# Fitting a minibinder to a YCII-related domain

The binder covers a largely helical surface of a YCII-related domain-containing protein from Xylariales. One stretch of this surface mixes leucine, proline and phenylalanine with charged side chains, and a neighbouring stretch offers asparagine, isoleucine and lysine.

Target sequence: MAFRFRTVRRVLQPVSARAQPDTIRFTRNLAAKTQMASITTPPPGKFEWLVVVPDKPGTQQKRLEVRPLHFEGLKPLIESQQLKTGGAVLNDKPDSDDPSKFDWYGSTLVLVAESKEEVKALLQNDIYTKSGVWDVDNALILAAKYAFRYP

Starting minibinder, 94 residues: GKKLKKLSKKEQDKVWDKILELQFEFIKAPKEDKEKRKKLAEEIIKILKKYEDQPGMGKAKIKSIKKFFERAWDKGLDYEELIKENDKEFFGEN

The predicted pose of the binder on its target:
Amino acid sequence: MAFRFRTVRRVLQPVSARAQPDTIRFTRNLAAKTQMASITTPPPGKFEWLVVVPDKPGTQQKRLEVRPLHFEGLKPLIESQQLKTGGAVLNDKPDSDDPSKFDWYGSTLVLVAESKEEVKALLQNDIYTKSGVWDVDNALILAAKYAFRYP
Amino acid sequence: GKKLKKLSKKEQDKVWDKILELQFEFIKAPKEDKEKRKKLAEEIIKILKKYEDQPGMGKAKIKSIKKFFERAWDKGLDYEELIKENDKEFFGEN
Repeated sequence: MAFRFRTVRRVLQPVSARAQPDTIRFTRNLAAKTQMASITTPPPGKFEWLVVVPDKPGTQQKRLEVRPLHFEGLKPLIESQQLKTGGAVLNDKPDSDDPSKFDWYGSTLVLVAESKEEVKALLQNDIYTKSGVWDVDNALILAAKYAFRYP
Repeated sequence: GKKLKKLSKKEQDKVWDKILELQFEFIKAPKEDKEKRKKLAEEIIKILKKYEDQPGMGKAKIKSIKKFFERAWDKGLDYEELIKENDKEFFGEN
């Protein structure tokens, strides 16, 4: 059985079974060129922000209960491309596929924003914060300049 | 039109506390009691509709959460069924 976050591959929007599989382009000329062109360019005045936000102690059950509302709250950010990636983070590699057995640390996100203050406001307004799951005061919020973003 | 003032953080928290309380009751509702779940979803939808144009509440977020509970209201789904439908829609077929 797949991990819960394994059903969240590298794209958080629904993965369409009707989406045409990309035909593997087999040319030696393209491989080197593609790697150097993948740098993300945020809109003027904005930057990408790496977030790692811990869960408050004892909130794993609550996290699982409110997760659907959390995801609904993320949909507008995903659709507007303000949220570039996100997921759960664990303290270590799990020994099983069962999410109830995971050692949950919290969440990670990459958010496009003008400032750290805007990022913190987005976190404060998230259902995980409103429900008492996220410990935003201890979140890591860092401006990030990603060199690679592979498909 | 009337201009709405932005709710304080405390006022916003009270609204979300109420929604989360109702969501918890929705989760606890007996699997067989479809009418209780529909009533709880309807109550949540009413609150979300009341505040969806309120500055600071996040209109797009509220509309997305409202649609989630509208599916529960429309189909009488229990929480487990609702999560499965939402996961398919959000993450694709598992």

Nothing here is measured in a lab: every structure is predicted, and every outcome is computed from the modelled interface.

At the start, binder helix 1 reaches from target E65 to target K130, helix 3 sits against target L69 and E72, and helix 4 covers target P68 and F71. Each variant makes its swaps in the template, the best binder so far, and is compared with it.

## K to D at position 61, I to Y at 65, F to V at 90

Do these swaps give better affinity than the template has? No, predicted affinity is far poorer.

In the template, K61 hydrogen-bonds to the backbone of target N125, I65 grazes target L69, and F90 rests on target F71, K75 and I78. The variant has no reliable pose, so its contacts cannot reveal which swap does the damage.

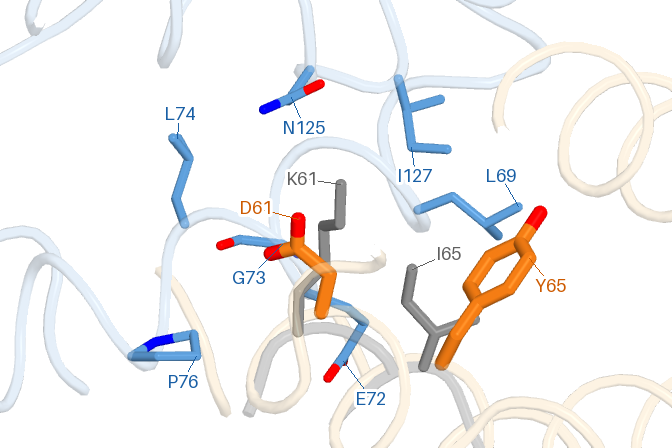
I to Y at 65 and K to D at 61 are overlaid on the template's pose near target L69, N125 and I127, with old side chains gray, new ones orange and target residues blue. Each close-up shows one of several predicted models, with close polar atoms joined by dashes; some don't hold up in repeat predictions, and the text doesn't count them.

## D to W at position 13, K to D at 61, F to M at 91

True or false: this variant and the template bind about equally? False; the variant is predicted to bind far worse.

The swaps remove the acid that pairs with target K130, the lysine beside target N125 and a ring lying on target F71. Again, no dependable pose emerges. Binder D61 is common to both setbacks, which makes it a suspect without isolating it.

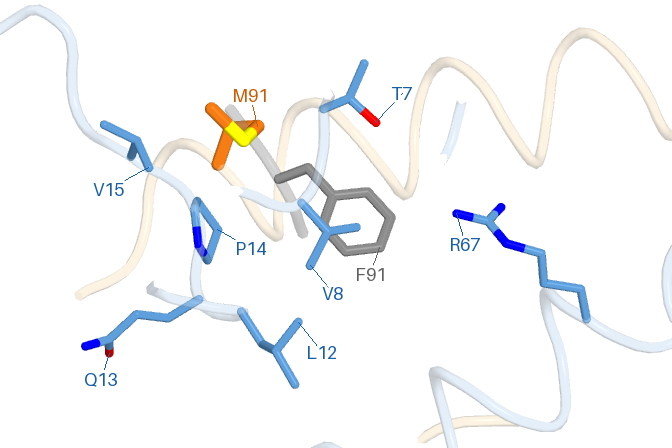
F to M at 91 is overlaid on the template's pose near target V8, L12 and R67.

## K to Y at position 61, F to K at 68, F to Y at 69

Could these swaps weaken the interaction? Yes, the prediction is a large loss.

Binder F68 covers target P68, L69 and E72, and binder F69 also meets target L69. Bringing a charge and a hydroxyl into this mostly oily patch may be costly, but the variant cannot be placed with enough certainty to tell.

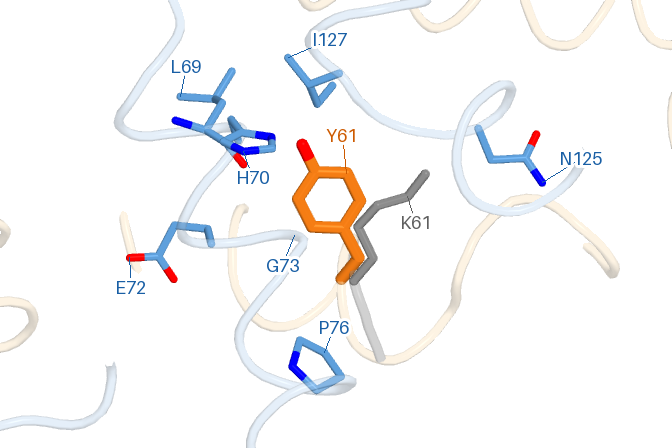
K to Y at 61 is overlaid on the template's pose near target G73, N125 and I127.

## Q to H at position 23

Where does this swap belong: stronger binder, weaker binder or no change? Stronger binder, as modelled, and it becomes the template.

Like glutamine, histidine hydrogen-bonds to the backbone of target E65 and leans on target L69. The difference appears next door, where binder F24 gains contact with target K62 and V66. The more rigid ring may help seat this part of helix 1.

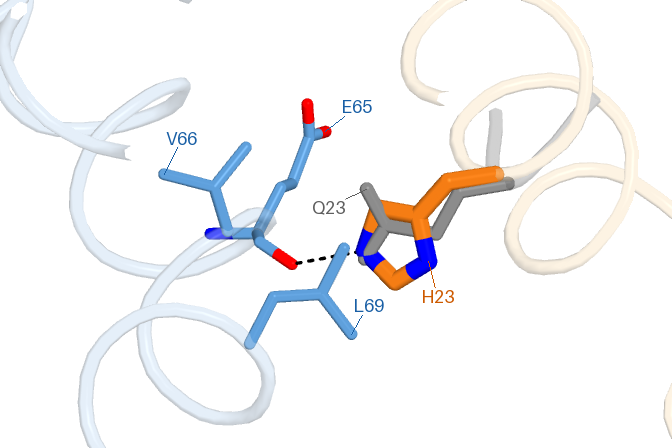
Q to H at 23 is shown with target E65, V66 and L69.

## M to L at position 57, D to E at 87, F to L at 90

Do these swaps improve on the template's affinity? No, computed affinity is about equal, so the template stays.

Binder E87 preserves the salt bridge to target R67 and also reaches target F71. The smaller L90 holds target F71 and K75 but lets go of I78. Position 57 has no lasting contact either way, and binder F24 loses its recent gains. These changes may cancel out.

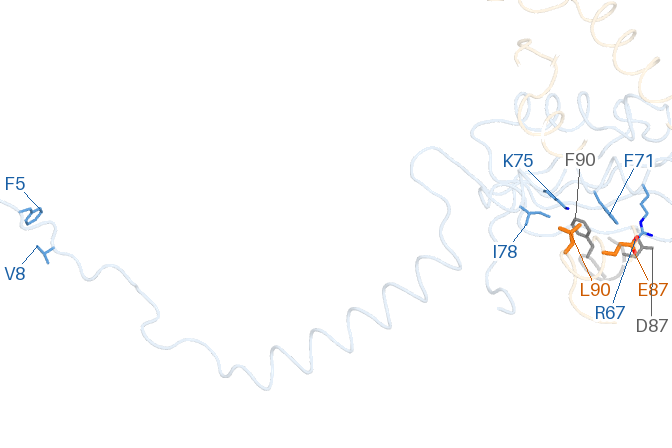
F to L at 90 and D to E at 87 appear with target R67, F71, K75 and I78.

## Q to A at position 54, I to V at 83, N to Q at 86

Is it true that this variant binds about as well as the template? No, it is predicted to bind better, and all three swaps carry forward.

Binder N86 hydrogen-bonds to target E72. Glutamine, one carbon longer, keeps that bond, adds one to the backbone of target P68, and lies against target P68 and F71. The shorter V83 loosens its contact with target P68, while position 54 stays off the interface. Q86 is the likeliest contributor, though it is not tested alone.

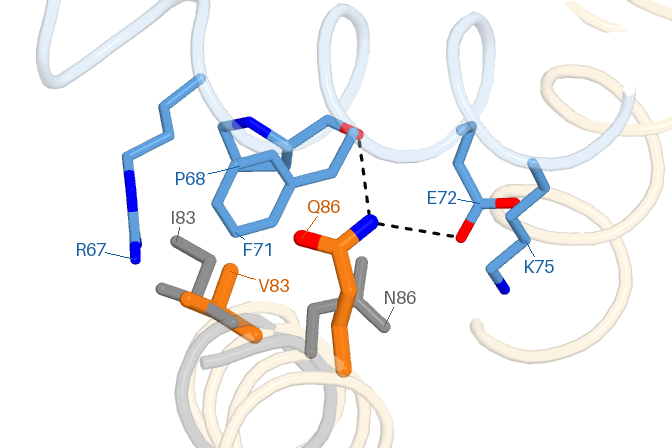
N to Q at 86 and I to V at 83 appear with target P68, F71 and E72.

## Q to D at position 12, D to N at 17, K to L at 61

Might these swaps weaken the interaction? Yes, weaker binding is expected.

Leucine cannot replace the hydrogen bond from binder K61 to target N125, and it only brushes that region. The pose shifts, and binder S64 loses a hydrogen bond to target E72. Binder D12 gains a salt bridge to target K130, but D13 loses its own and N17 has no lasting contact. The missing polar tip at 61 plausibly contributes.

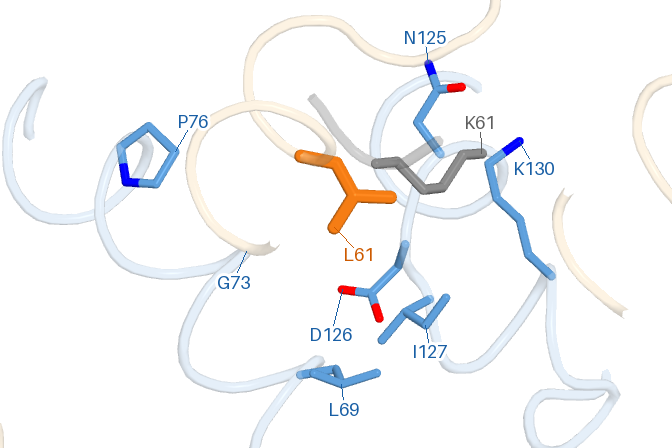
K to L at 61 is shown with target G73, N125 and I127.

## E to K at position 21, G to D at 58, K to Q at 61

Is this a stronger binder, a weaker one or no change? Stronger, by prediction, and it is the new template.

Binder Q61 keeps the bond to the backbone of target N125, trades contact with target G73 for I127, and hydrogen-bonds to target K130. Binder D58 adds a hydrogen bond to target N125 that glycine lacks, while position 21 stays clear. Binder I65 settles onto target L69 and I127, although D13 loses its salt bridge. The richer polar network may explain the gain, but no single swap can take the credit.

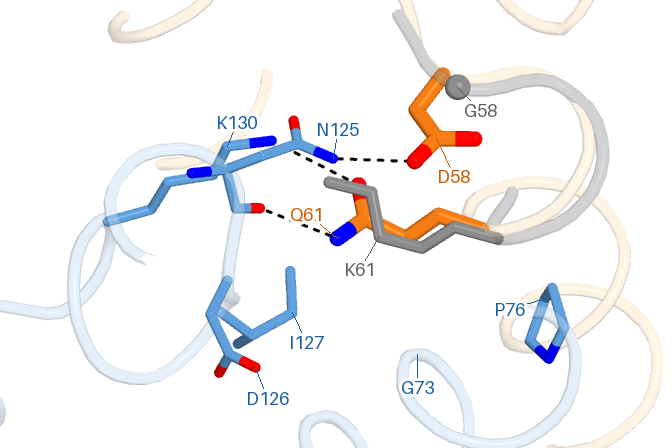
K to Q at 61 and G to D at 58 appear with target N125, I127 and K130.

## I to V at position 27

Does valine give better affinity? No, modelled affinity is about equal, and isoleucine stays.

Both side chains rest against target E65, suggesting that the extra carbon of isoleucine adds little here.

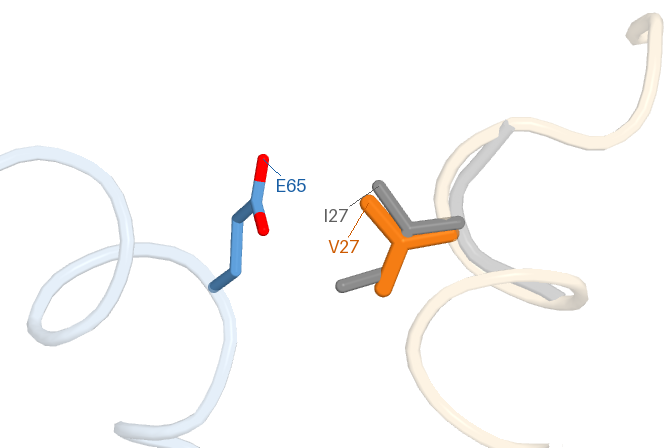
I to V at 27 is shown beside target E65, with the old binder laid onto the new pose.

## H to F at position 23

True or false: this variant and the template bind about equally? True, according to the prediction, so histidine remains.

Phenylalanine gives up the hydrogen bond to the backbone of target E65 but still covers target L69. A flat ring may matter more here than the bond.

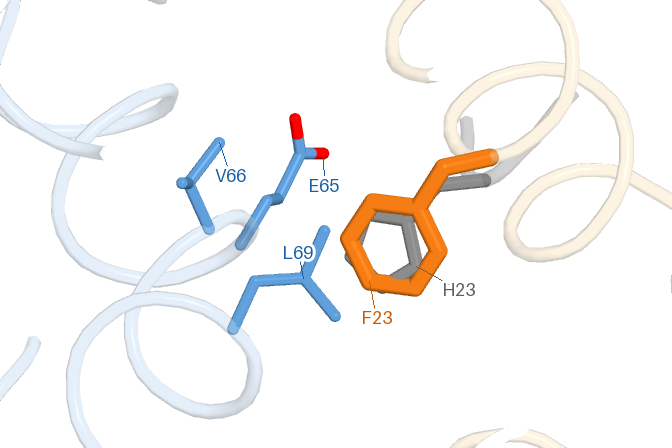
H to F at 23 is shown with target E65, V66 and L69.

## A to Y at position 60

Could this swap weaken the interaction? Unlikely; predicted binding stays similar, and the template is kept.

Alanine and tyrosine both contact target P76. The large ring finds no new partner, so the site seems to allow bulk without rewarding it.

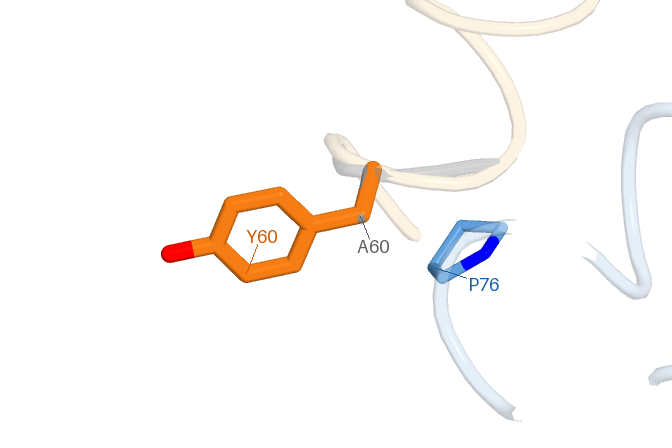
A to Y at 60 is shown beside target P76.

## W to Q at position 16

Which bin fits: stronger, weaker or unchanged? Weaker, as computed.

Binder W16 spans target I127 and K130, whereas glutamine reaches only K130. The pose moves, and binder Q61 loses its hold on target N125 and I127. Tryptophan's broad face probably steadies this end of the interface.

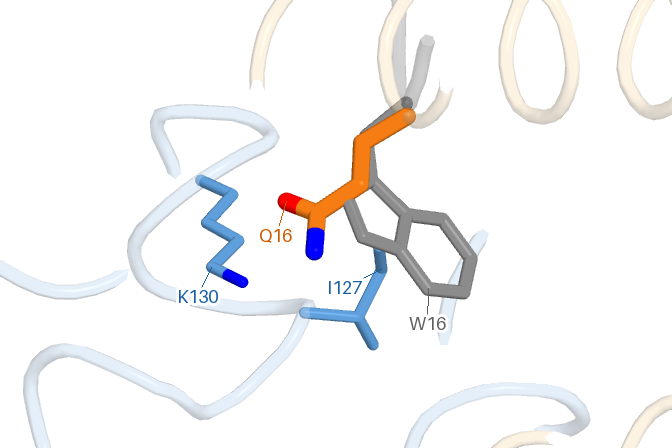
W to Q at 16 is shown with target I127 and K130.

## D to S at position 58, I to K at 65, Q to M at 86

Do these swaps raise affinity above the template's? No, expected affinity is far poorer.

Lysine brings a charge to where binder I65 meets the oily target L69 and I127. Methionine cannot reproduce the hydrogen bonds of binder Q86, and serine may fall short of target N125. With no trustworthy pose, these remain inferences.

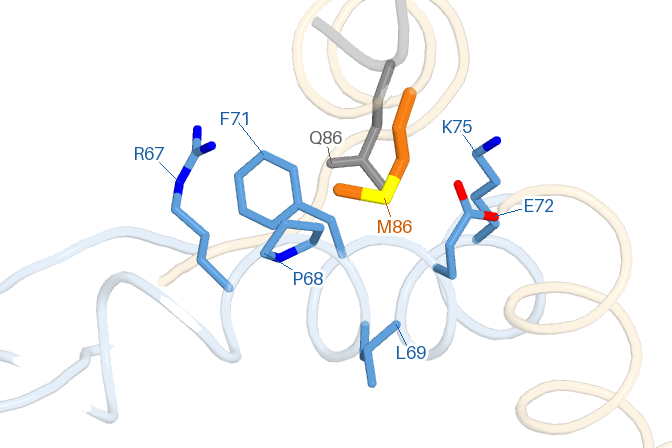
Q to M at 86 is overlaid on the template's pose near target P68, F71 and E72.

## D to S at position 58, I to H at 65, Q to H at 86

This variant binds about as well as the template: true or false? False; it is predicted to bind worse.

Binder S58 drops the bond to target N125. H65 bonds to the backbone of target L69 but leaves target I127, and H86 keeps the bond to target E72 but not the one to target P68. Binder Q61 also loses target N125 and I127. The setback is smaller than with lysine and methionine, perhaps because the histidines preserve part of the original roles.

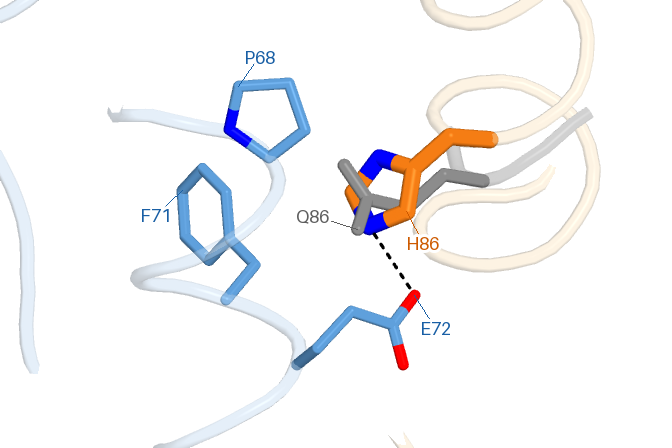
Q to H at 86 is shown with target P68, F71 and E72.

## H to E at position 23, S to N at 64, F to N at 90

Could these swaps weaken the interaction? Yes, modelled binding is weaker, and the template stands.

Binder E23 loses the backbone bond to target E65, and N64 loses serine's hydrogen bonds to target E72. The small, polar N90 only skims target F71 and K75, and the pose shifts. Any of these losses could contribute.

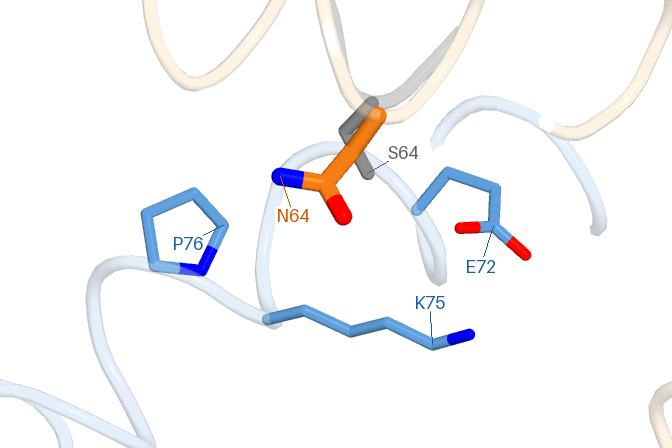
S to N at 64 is shown with target E72, K75 and P76.

## The resulting design

The best design combines Q to H at 23, Q to A at 54, I to V at 83, N to Q at 86, E to K at 21, G to D at 58 and K to Q at 61. Its interface is modelled with confidence, and it is predicted to bind far better than the start.

Final sequence: GKKLKKLSKKEQDKVWDKILKLHFEFIKAPKEDKEKRKKLAEEIIKILKKYEDAPGMDKAQIKSIKKFFERAWDKGLDYEELVKEQDKEFFGEN

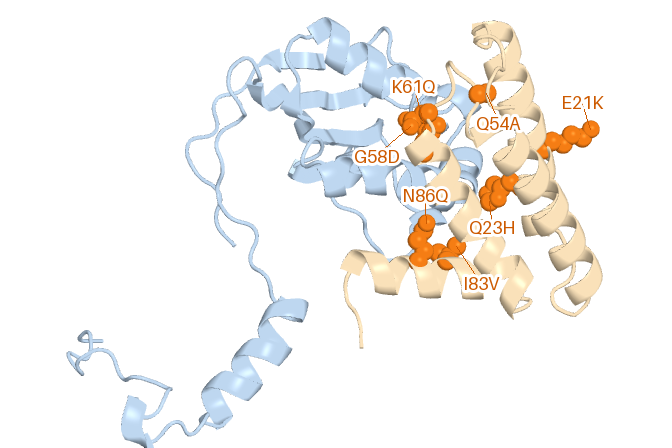
The whole final complex shows the target in pale blue, the binder in pale orange and side chains that differ from the start as orange spheres.

## What this target wants

The predictions favor a nonpolar centre, with binder I65, F68 and F69 around target L69. They also favor large side chains on the flanks: W16 over target I127 and K130, a ring at binder position 23, and F90 and F91 against target F71. Single swaps support the choices at 16 and 23, while the rest depend on contacts and grouped swaps.

Around this packing, the predictions favor hydrogen-bonding side chains of suitable length: D58 and Q61 for target N125, S64 for target E72, and Q86 for target P68 and E72. Binder positions 27 and 60 appear tolerant, and leucine may serve at 90.

They argue against replacing W16 with glutamine. Less certainly, they also argue against charged or polar groups at binder positions 65 and 68, small side chains at 90, and aspartate, leucine or tyrosine at 61.